Side-chain substitutions in a minibinder against a bacterial START domain

The target was a START domain-containing protein from Bacteroidota, possibly one domain of a longer chain. Its site combined a loop rich in nonpolar residues, a helical stretch and several strands. All structures here were computed, and every statement about binding is a prediction from a modeled interface, not a measurement.

Target sequence: MKIKFALFFSIILSSYSYSINETYYWRLEKNENGIKVYSRPMKGFDFREVRVVNKVKSTLSAIVAVILDTKNYPKWVYGCSNTSTLKILNDQEIYNYQVTDLPWPLSDRDVVSHFKVSQDPTTKVVTFSKIGMADYIPAKEGMVRVQNFQSITVLTPLPGDSVQIELEMHLDASGNIPDWVVNDNMVAAPYNSTMSMLKRIPLYQTAYYYFIKEDSF

Starting minibinder, 67 residues: MKKLKRSDDGEDDEEFEEMKESFVKRFKKNGVDDEIMERLLRFLEEMYDNGEELDDDNLASFVLFIL

The two are predicted to dock like this:
């Protein structure tokens, strides 16, 4: 737990520490179809941060709907084979269970996360956070429980009925694996999942959430 | 997960080839570029040829993505 807690706490503190002490550069790994994928190392850790940035013409609510519709993740989230809701805390917060299939002979992974959506009332920026809760339910036979999961997705309203979508997440990288394997392989899944998500947004055009305010003209 | 390690009698070689086929299918489904896929496969072959033990933990980084 100490290492995993330190990693989570370090991501929040690392943003603060990096601002004060050192500058870390994002490296652009892919820029196709309006989707930019960046990575950078996390000093002192075996993880790399990945950031995906794109813009889409859409309401905030339609994008929120795609991301909240966890039961349909197998249709667009790369590798996801199954999901379930473990607990509904309120309309903006759940504990989510998710299975990622891995190719033979690897064991599939499962993830338990605290999934939350909120909006800043001033800026109208929408934030999704997913934070791993590996101990919330017992380990399942045949699965490897992910211990160090987190991601954040930020939706920023822009002029012209557009929204900037930013995803930031860790990817676990073993110290035995060269950086090029991690970097070249890391970008395909987040890129393709983002492409697939964007193609699904039109299915949610009528979405409404009382907790999401759209920009006025 | 079954551990894979090159042995003197070649006992695990068929299983290693089966693993590579499984990873190729996954890489193709993920849209991994052919050049990158070839580099990944050569790296896995080097690990195996050097006698490294391939297990769940050291292989997962090649294929794991969670959103």
């Amino acid at each position: 737990m100490k290492i995993k807690f330190a990693l989570f706490f370090s991501i929040i503190l690392s943003s603060y520490s990096y601002s004060i002490n050192e500058t870390y550069y994002w490296r652009l790994e892919k820029n196709e179809n309006g989707i930019k994928v960046y990575s950078r190392p996390m000093k002192g850790f075996d993880f790399r941060e990945v950031r995906v940035v794109n813009k889409v013409k859409s309401t905030l609510s339609a994008i929120v709907a795609v991301i909240l519709d966890t039961k349909n993740y197998p249709k667009w989230v790369y590798g996801c084979s199954n999901t379930s809701t473990l607990k509904i805390l309120n309309d903006q917060e759940i504990y989510n269970y998710q299975v990622t299939d891995l190719p033979w002979p690897l064991s599939d992974r499962d993830v338990v996360s605290h999934f939350k959506v909120s909006q800043d009332p001033t800026t109208k920026v929408v934030t999704f956070s997913k934070i791993g809760m590996a101990d919330y339910i017992p380990a399942k036979e045949g699965m490897v429980r992910v211990q160090n999961f987190q991601s954040i997705t930020v939706l920023t309203p822009l002029p012209g009925d557009s929204v900037q979508i930013e995803l930031e997440m860790h990817l676990d990288a073993s110290g035995n694996i060269p950086d090029w394997v991690v970097n070249d392989n890391m970008v395909a899944a987040p890129y393709n999942s983002t492409m697939s998500m964007l193609k699904r947004i039109p299915l949610y055009q009528t979405a409404y959430y009382y907790f999401i305010k759209e920009d006025s003209f | 997960m079954k551990k894979l390690k090159r042995s003197d009698d070649g006992e695990d070689d068929e299983e290693f080839e089966e693993m590579k086929e499984s990873f190729v299918k996954r890489f193709k489904k993920n849209g991994v570029d052919d050049e990158i896929m070839e580099r990944l496969l050569r790296f896995l072959e080097e690990m195996y040829d050097n006698g490294e033990e391939l297990d769940d933990d050291n292989l997962a980084s090649f294929v794991l993505f969670i959103l």

The binder's first helix lay along target Y78 and the L102–L106 loop, its second faced target W180 and D184, and its third led into a tail that reached the strands. Every substitution below was in the binder, and each design was compared with the parent sequence, the best one up to that point.

S22A+F27M+F43V was predicted to impair binding. Binder S22 had hydrogen-bonded to the backbone of target W104, F43 had rested on target P178 and W180, and F27 had only grazed the target. Alanine cannot make that side-chain bond and valine has less reach, but the model could not place this design reliably, so the cause remained uncertain.

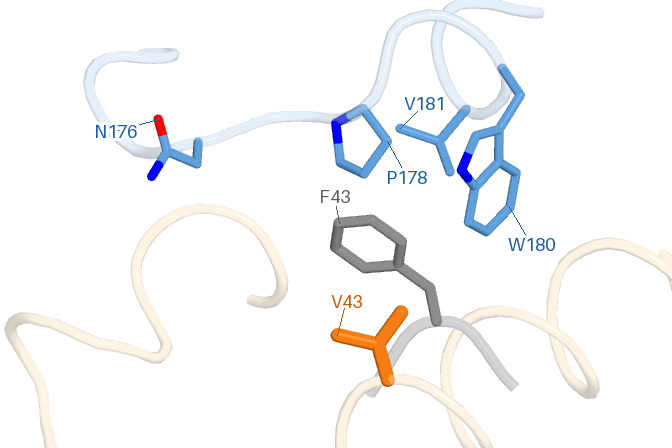
F43V near target P178 and W180, with the old side chain in gray, the new one in orange and target residues in blue. Each close-up shows one of several predicted models, with close polar atoms joined by dashes; the text follows the consensus of the predictions, so the two can differ.

F43K was predicted to improve binding and became the parent sequence. In the second helix, lysine kept both of phenylalanine's partners, target P178 and W180. Its long carbon chain can lie against a ring while its charge stays in water, which may suit this spot. Contacts also shifted around the third helix, so the benefit need not have been local.

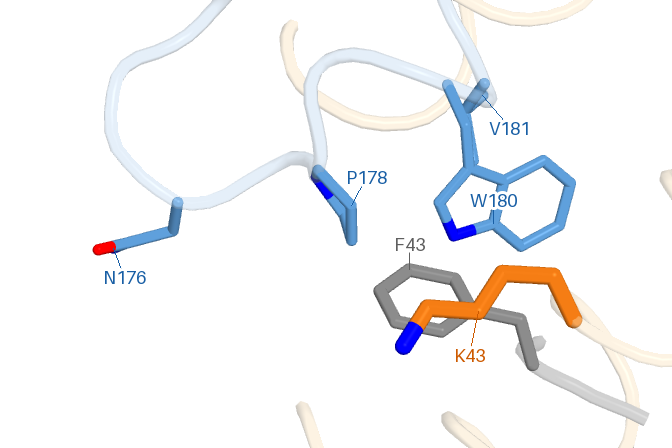
F43K with target N176, P178, W180 and V181.

K2R left predicted binding about the same and was not kept. Neither basic side chain made a lasting contact from this position in the N-terminal loop.

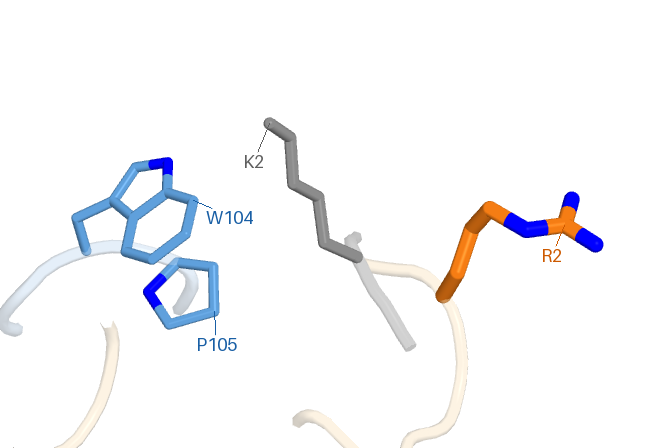
K2R with target W104 and P105.

K2E+N30S was predicted to bind much more weakly. The glutamate gained a hydrogen bond to target W104, but the shorter serine in the first helix lost asparagine's contact with target Y78, keeping only a backbone bond to target N192. The binder shifted, and its E18 and S22 stopped packing against target W104. Either substitution could have caused the move.

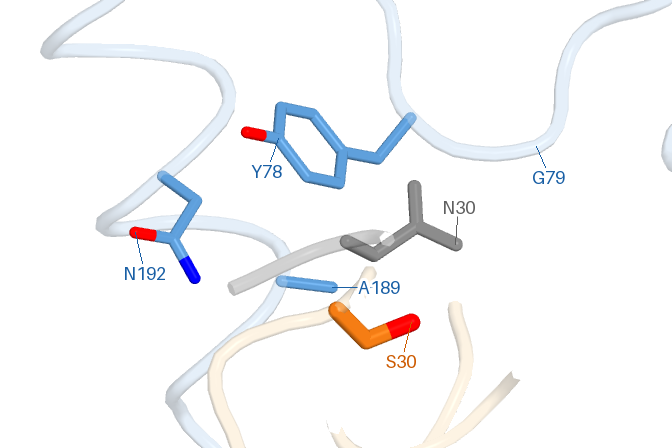
N30S with target Y78, G79, A189 and N192.

E18K+R26F was predicted to bind more tightly and was carried forward. Both lay in the first helix, where lysine, like glutamate before it, leaned on target W104. Phenylalanine gave up arginine's hydrogen bond to the backbone of target D101 but added target L102 to the existing contacts with Y78 and P103. An aromatic ring plausibly suited this nonpolar cluster, although neither substitution was tested alone.

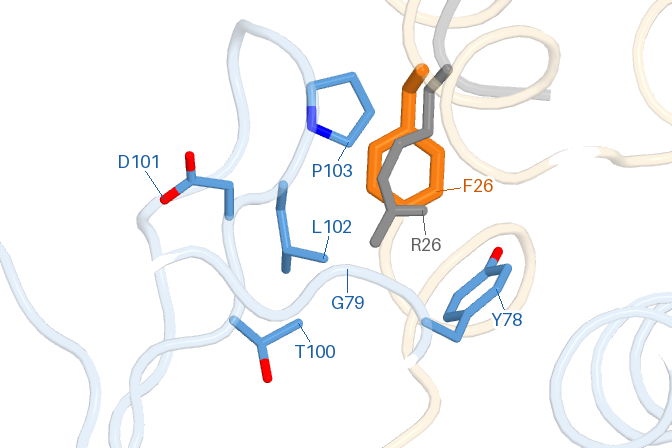
R26F with target Y78, D101, L102 and P103.

M19L made no appreciable difference to predicted binding, and the parent sequence stood. Leucine covered target W104 and P105 as methionine had, suggesting that either nonpolar side chain served.

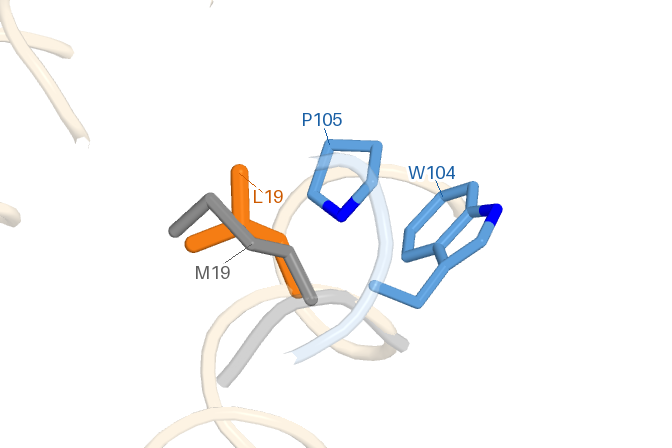
M19L with target W104 and P105.

R39L+L59Y was far less likely to bind, by the model. Leucine in the second helix still touched target D184 but could not replace arginine's salt bridge. In the third helix, tyrosine only brushed target L106 and I177, whereas L59 had fitted against target P105 and L106. The lost charge pair, the poorer fit or both may have been responsible.

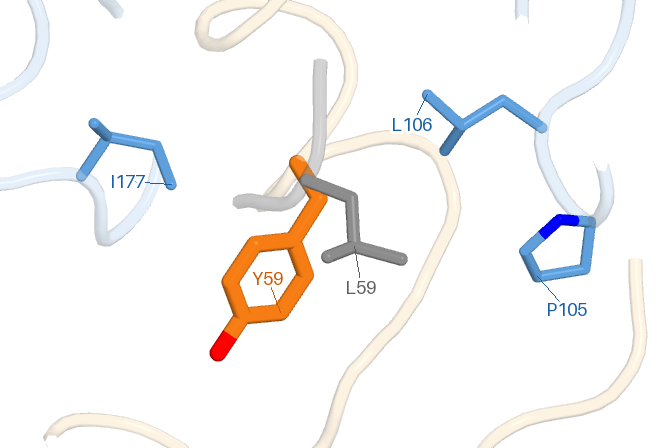
L59Y with target P105, L106 and I177.

F26W+N58E+I66P was predicted to impair binding. Tryptophan retained the phenylalanine's partners and hydrogen-bonded to the backbone of target D101, while glutamate added a bond to target N176. In the tail, however, proline left target V111, V146 and F149, which isoleucine had contacted, for target Y78, M169, A189 and P190. The new hydrogen bonds may not have repaid that nonpolar loss.

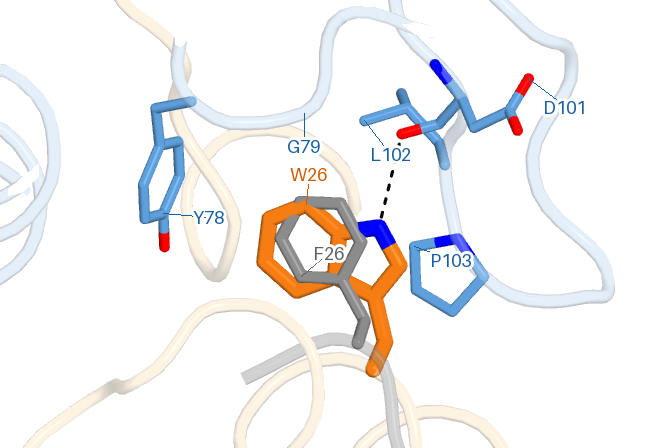
F26W with target Y78, D101, L102 and P103.

For F26I+V32A+K43V, the model predicted a large loss of binding. All three side chains became smaller, and each lost contacts. Isoleucine held target P103 but not Y78 or L102, alanine in the loop after the first helix no longer reached target A188, and valine kept target W180 without P178. The losses may have added up.

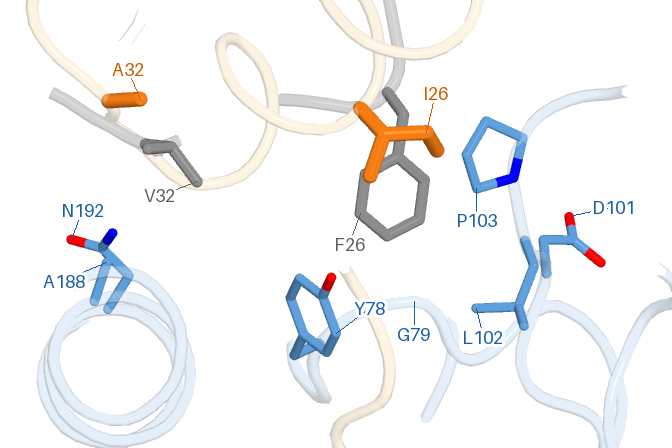
F26I and V32A with target Y78, L102, P103 and A188.

L4I+V63A was predicted to bind about as well as the parent sequence and was set aside. Isoleucine met target W104, where leucine had only skimmed P105. In the third helix, alanine preserved valine's contact with target P103 and its backbone bond to target Y78, so a small side chain seemed sufficient.

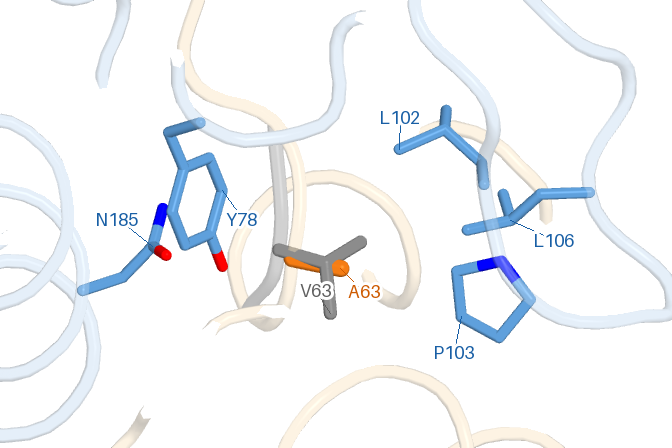
V63A with target Y78, L102 and P103.

F23L+K43T+V63R was predicted to impair binding severely. Leucine still touched target P103, and threonine exchanged target P178 for V181 while staying on W180. Arginine formed a salt bridge with target D172, but it lost valine's contacts with target Y78 and P103 and came close to the positive charge of target R109. Bulk and repulsion at position 63 were plausible causes, though the other substitutions may have contributed.

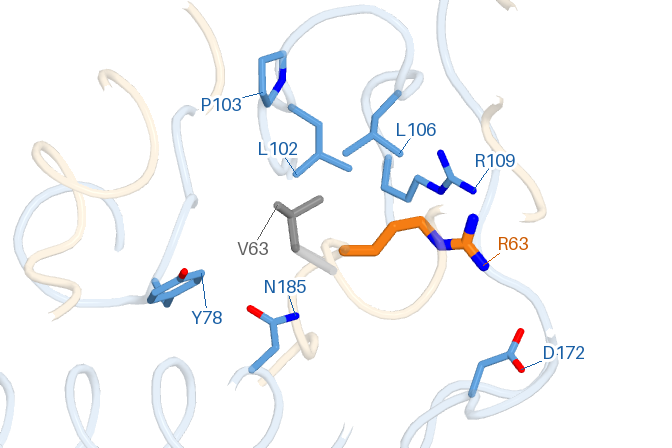
V63R with target Y78, P103, R109 and D172.

K18I+L40W was predicted to bind more weakly. Isoleucine kept lysine's contact with target W104. In the second helix, tryptophan lay against target W180 and N185 instead of leucine's partners, V181 and D184. Binder V32 and L59 also lost contacts, hinting that the large ring disturbed the wider fit, although its effect was not isolated.

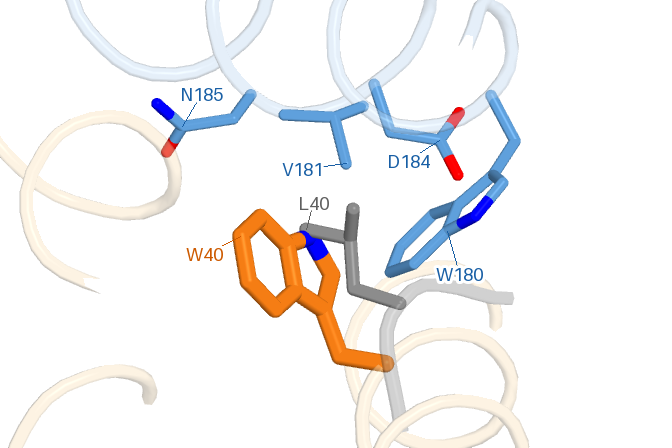
L40W with target W180, V181, D184 and N185.

With M19L+L67M, predicted binding was essentially unchanged, and the parent sequence was retained. L19 again covered target W104 and P105. At the C-terminus, methionine traded leucine's contacts with target V77 and L167 for one with S193 and kept the backbone bond to target Q98, apparently an even exchange.

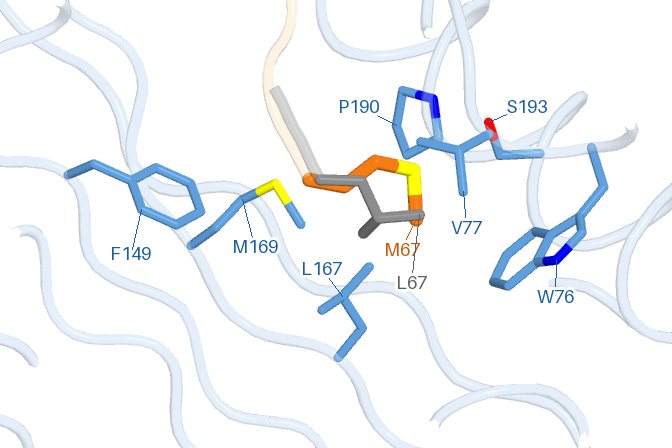
L67M with target V77, L167 and S193.

D56E+N58I+L67M was predicted to improve binding and became the parent sequence. In the third helix, glutamate kept the salt bridge to target R109 and the contact with L106, but lost aspartate's bond to the backbone of target S107. Isoleucine left target I177 and scarcely reached N176, while methionine behaved as before. Binder F23 regained target L106, yet the contacts did not clearly explain the gain. Since L67M had appeared neutral, D56E, N58I or the combination was the likelier source.

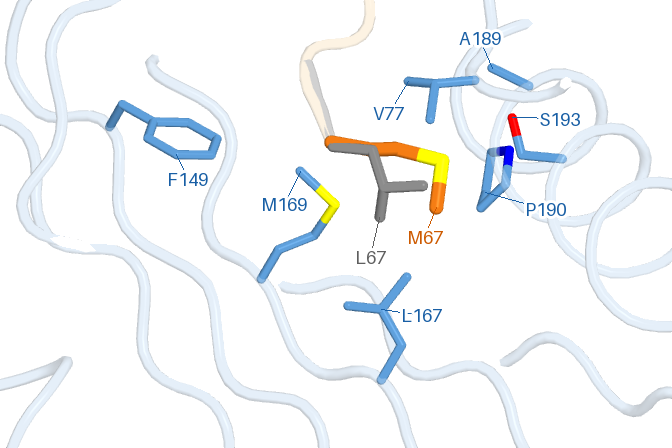
L67M with target V77, L167, M169 and S193.

L64F had little effect on predicted binding and was not adopted. The ring kept leucine's contacts with target L102 and R109 and added T100 and V146, but binder I66 lost those same two partners. One tail residue seemed simply to take over from another.

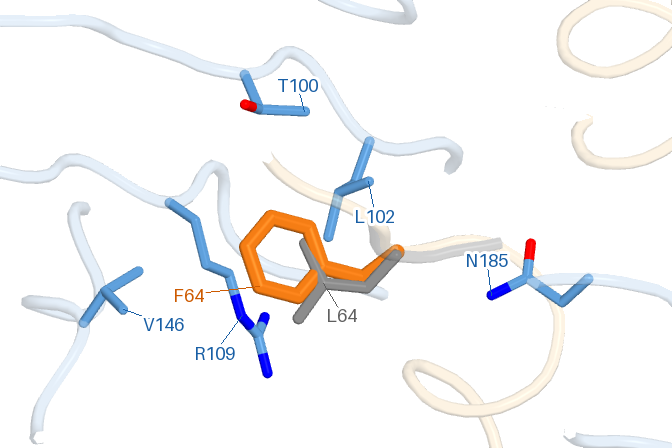
L64F with target T100, L102, R109 and V146.

K2R+I36L was about as likely to bind as the parent sequence, by the model, and was dropped. Arginine grazed target P105, whereas lysine had by then settled against W104. Leucine in the second helix touched target D184 as isoleucine had. Binder V32 and L40 each lost a contact, without evident cost.

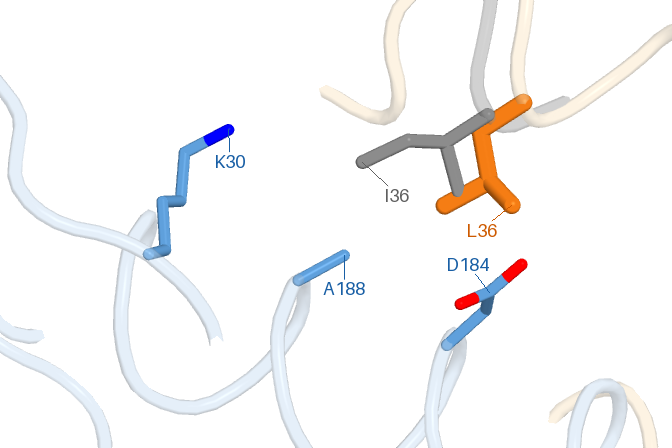
I36L with target K30, D184 and A188.

E15L was predicted neither to improve nor to impair binding and was not kept. Both side chains met target W104 from the first helix, so a more hydrophobic partner seemed to offer that ring little more.

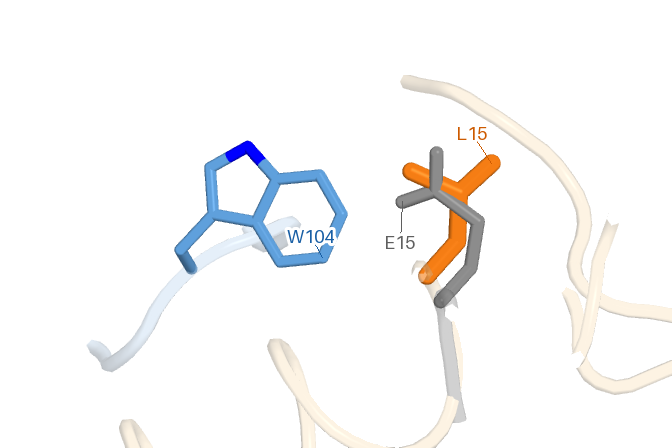
E15L with target W104.

The best design overall was E18K+R26F+F43K+D56E+N58I+L67M. It was predicted to bind far more tightly than the starting sequence, and its interface was modeled with confidence.

Best sequence: MKKLKRSDDGEDDEEFEKMKESFVKFFKKNGVDDEIMERLLRKLEEMYDNGEELDEDILASFVLFIM

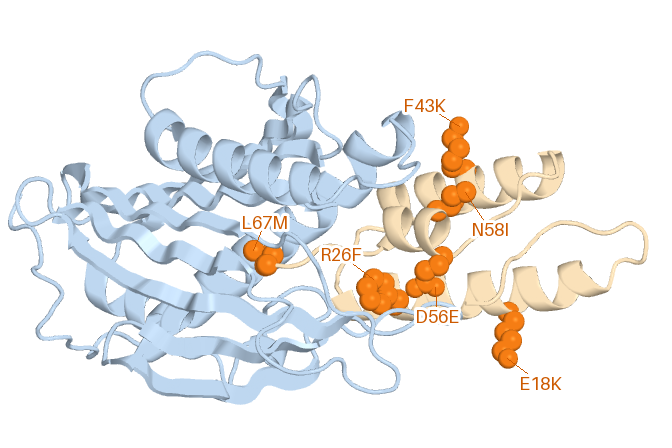
The final complex, with the target in pale blue, the binder in pale orange and the substituted side chains as orange spheres.

Against this target, the predictions favored broad coverage of the L102–L106 loop and Y78. That meant phenylalanine at binder position 26, nonpolar residues at 19, 23 and 59, a small side chain at 63, and hydrogen-bonding S22 and N30. Along the target's helical stretch, they favored lysine at binder position 43 against target W180, leucine at 40, and arginine at 39 to pair with target D184. Glutamate at binder position 56 paired with target R109, while nonpolar residues at 64 to 66 carried the contact into the strands.

The predictions disfavored designs with short, branched side chains at binder positions 26 or 43, large rings at 40 or 59, arginine at 63, proline at 66, or loss of the charge at 39. These warnings all came from combined substitutions, so each is tentative. Among single changes, only F43K was predicted to help, and extra nonpolar surface at 15 or 64 brought no predicted gain.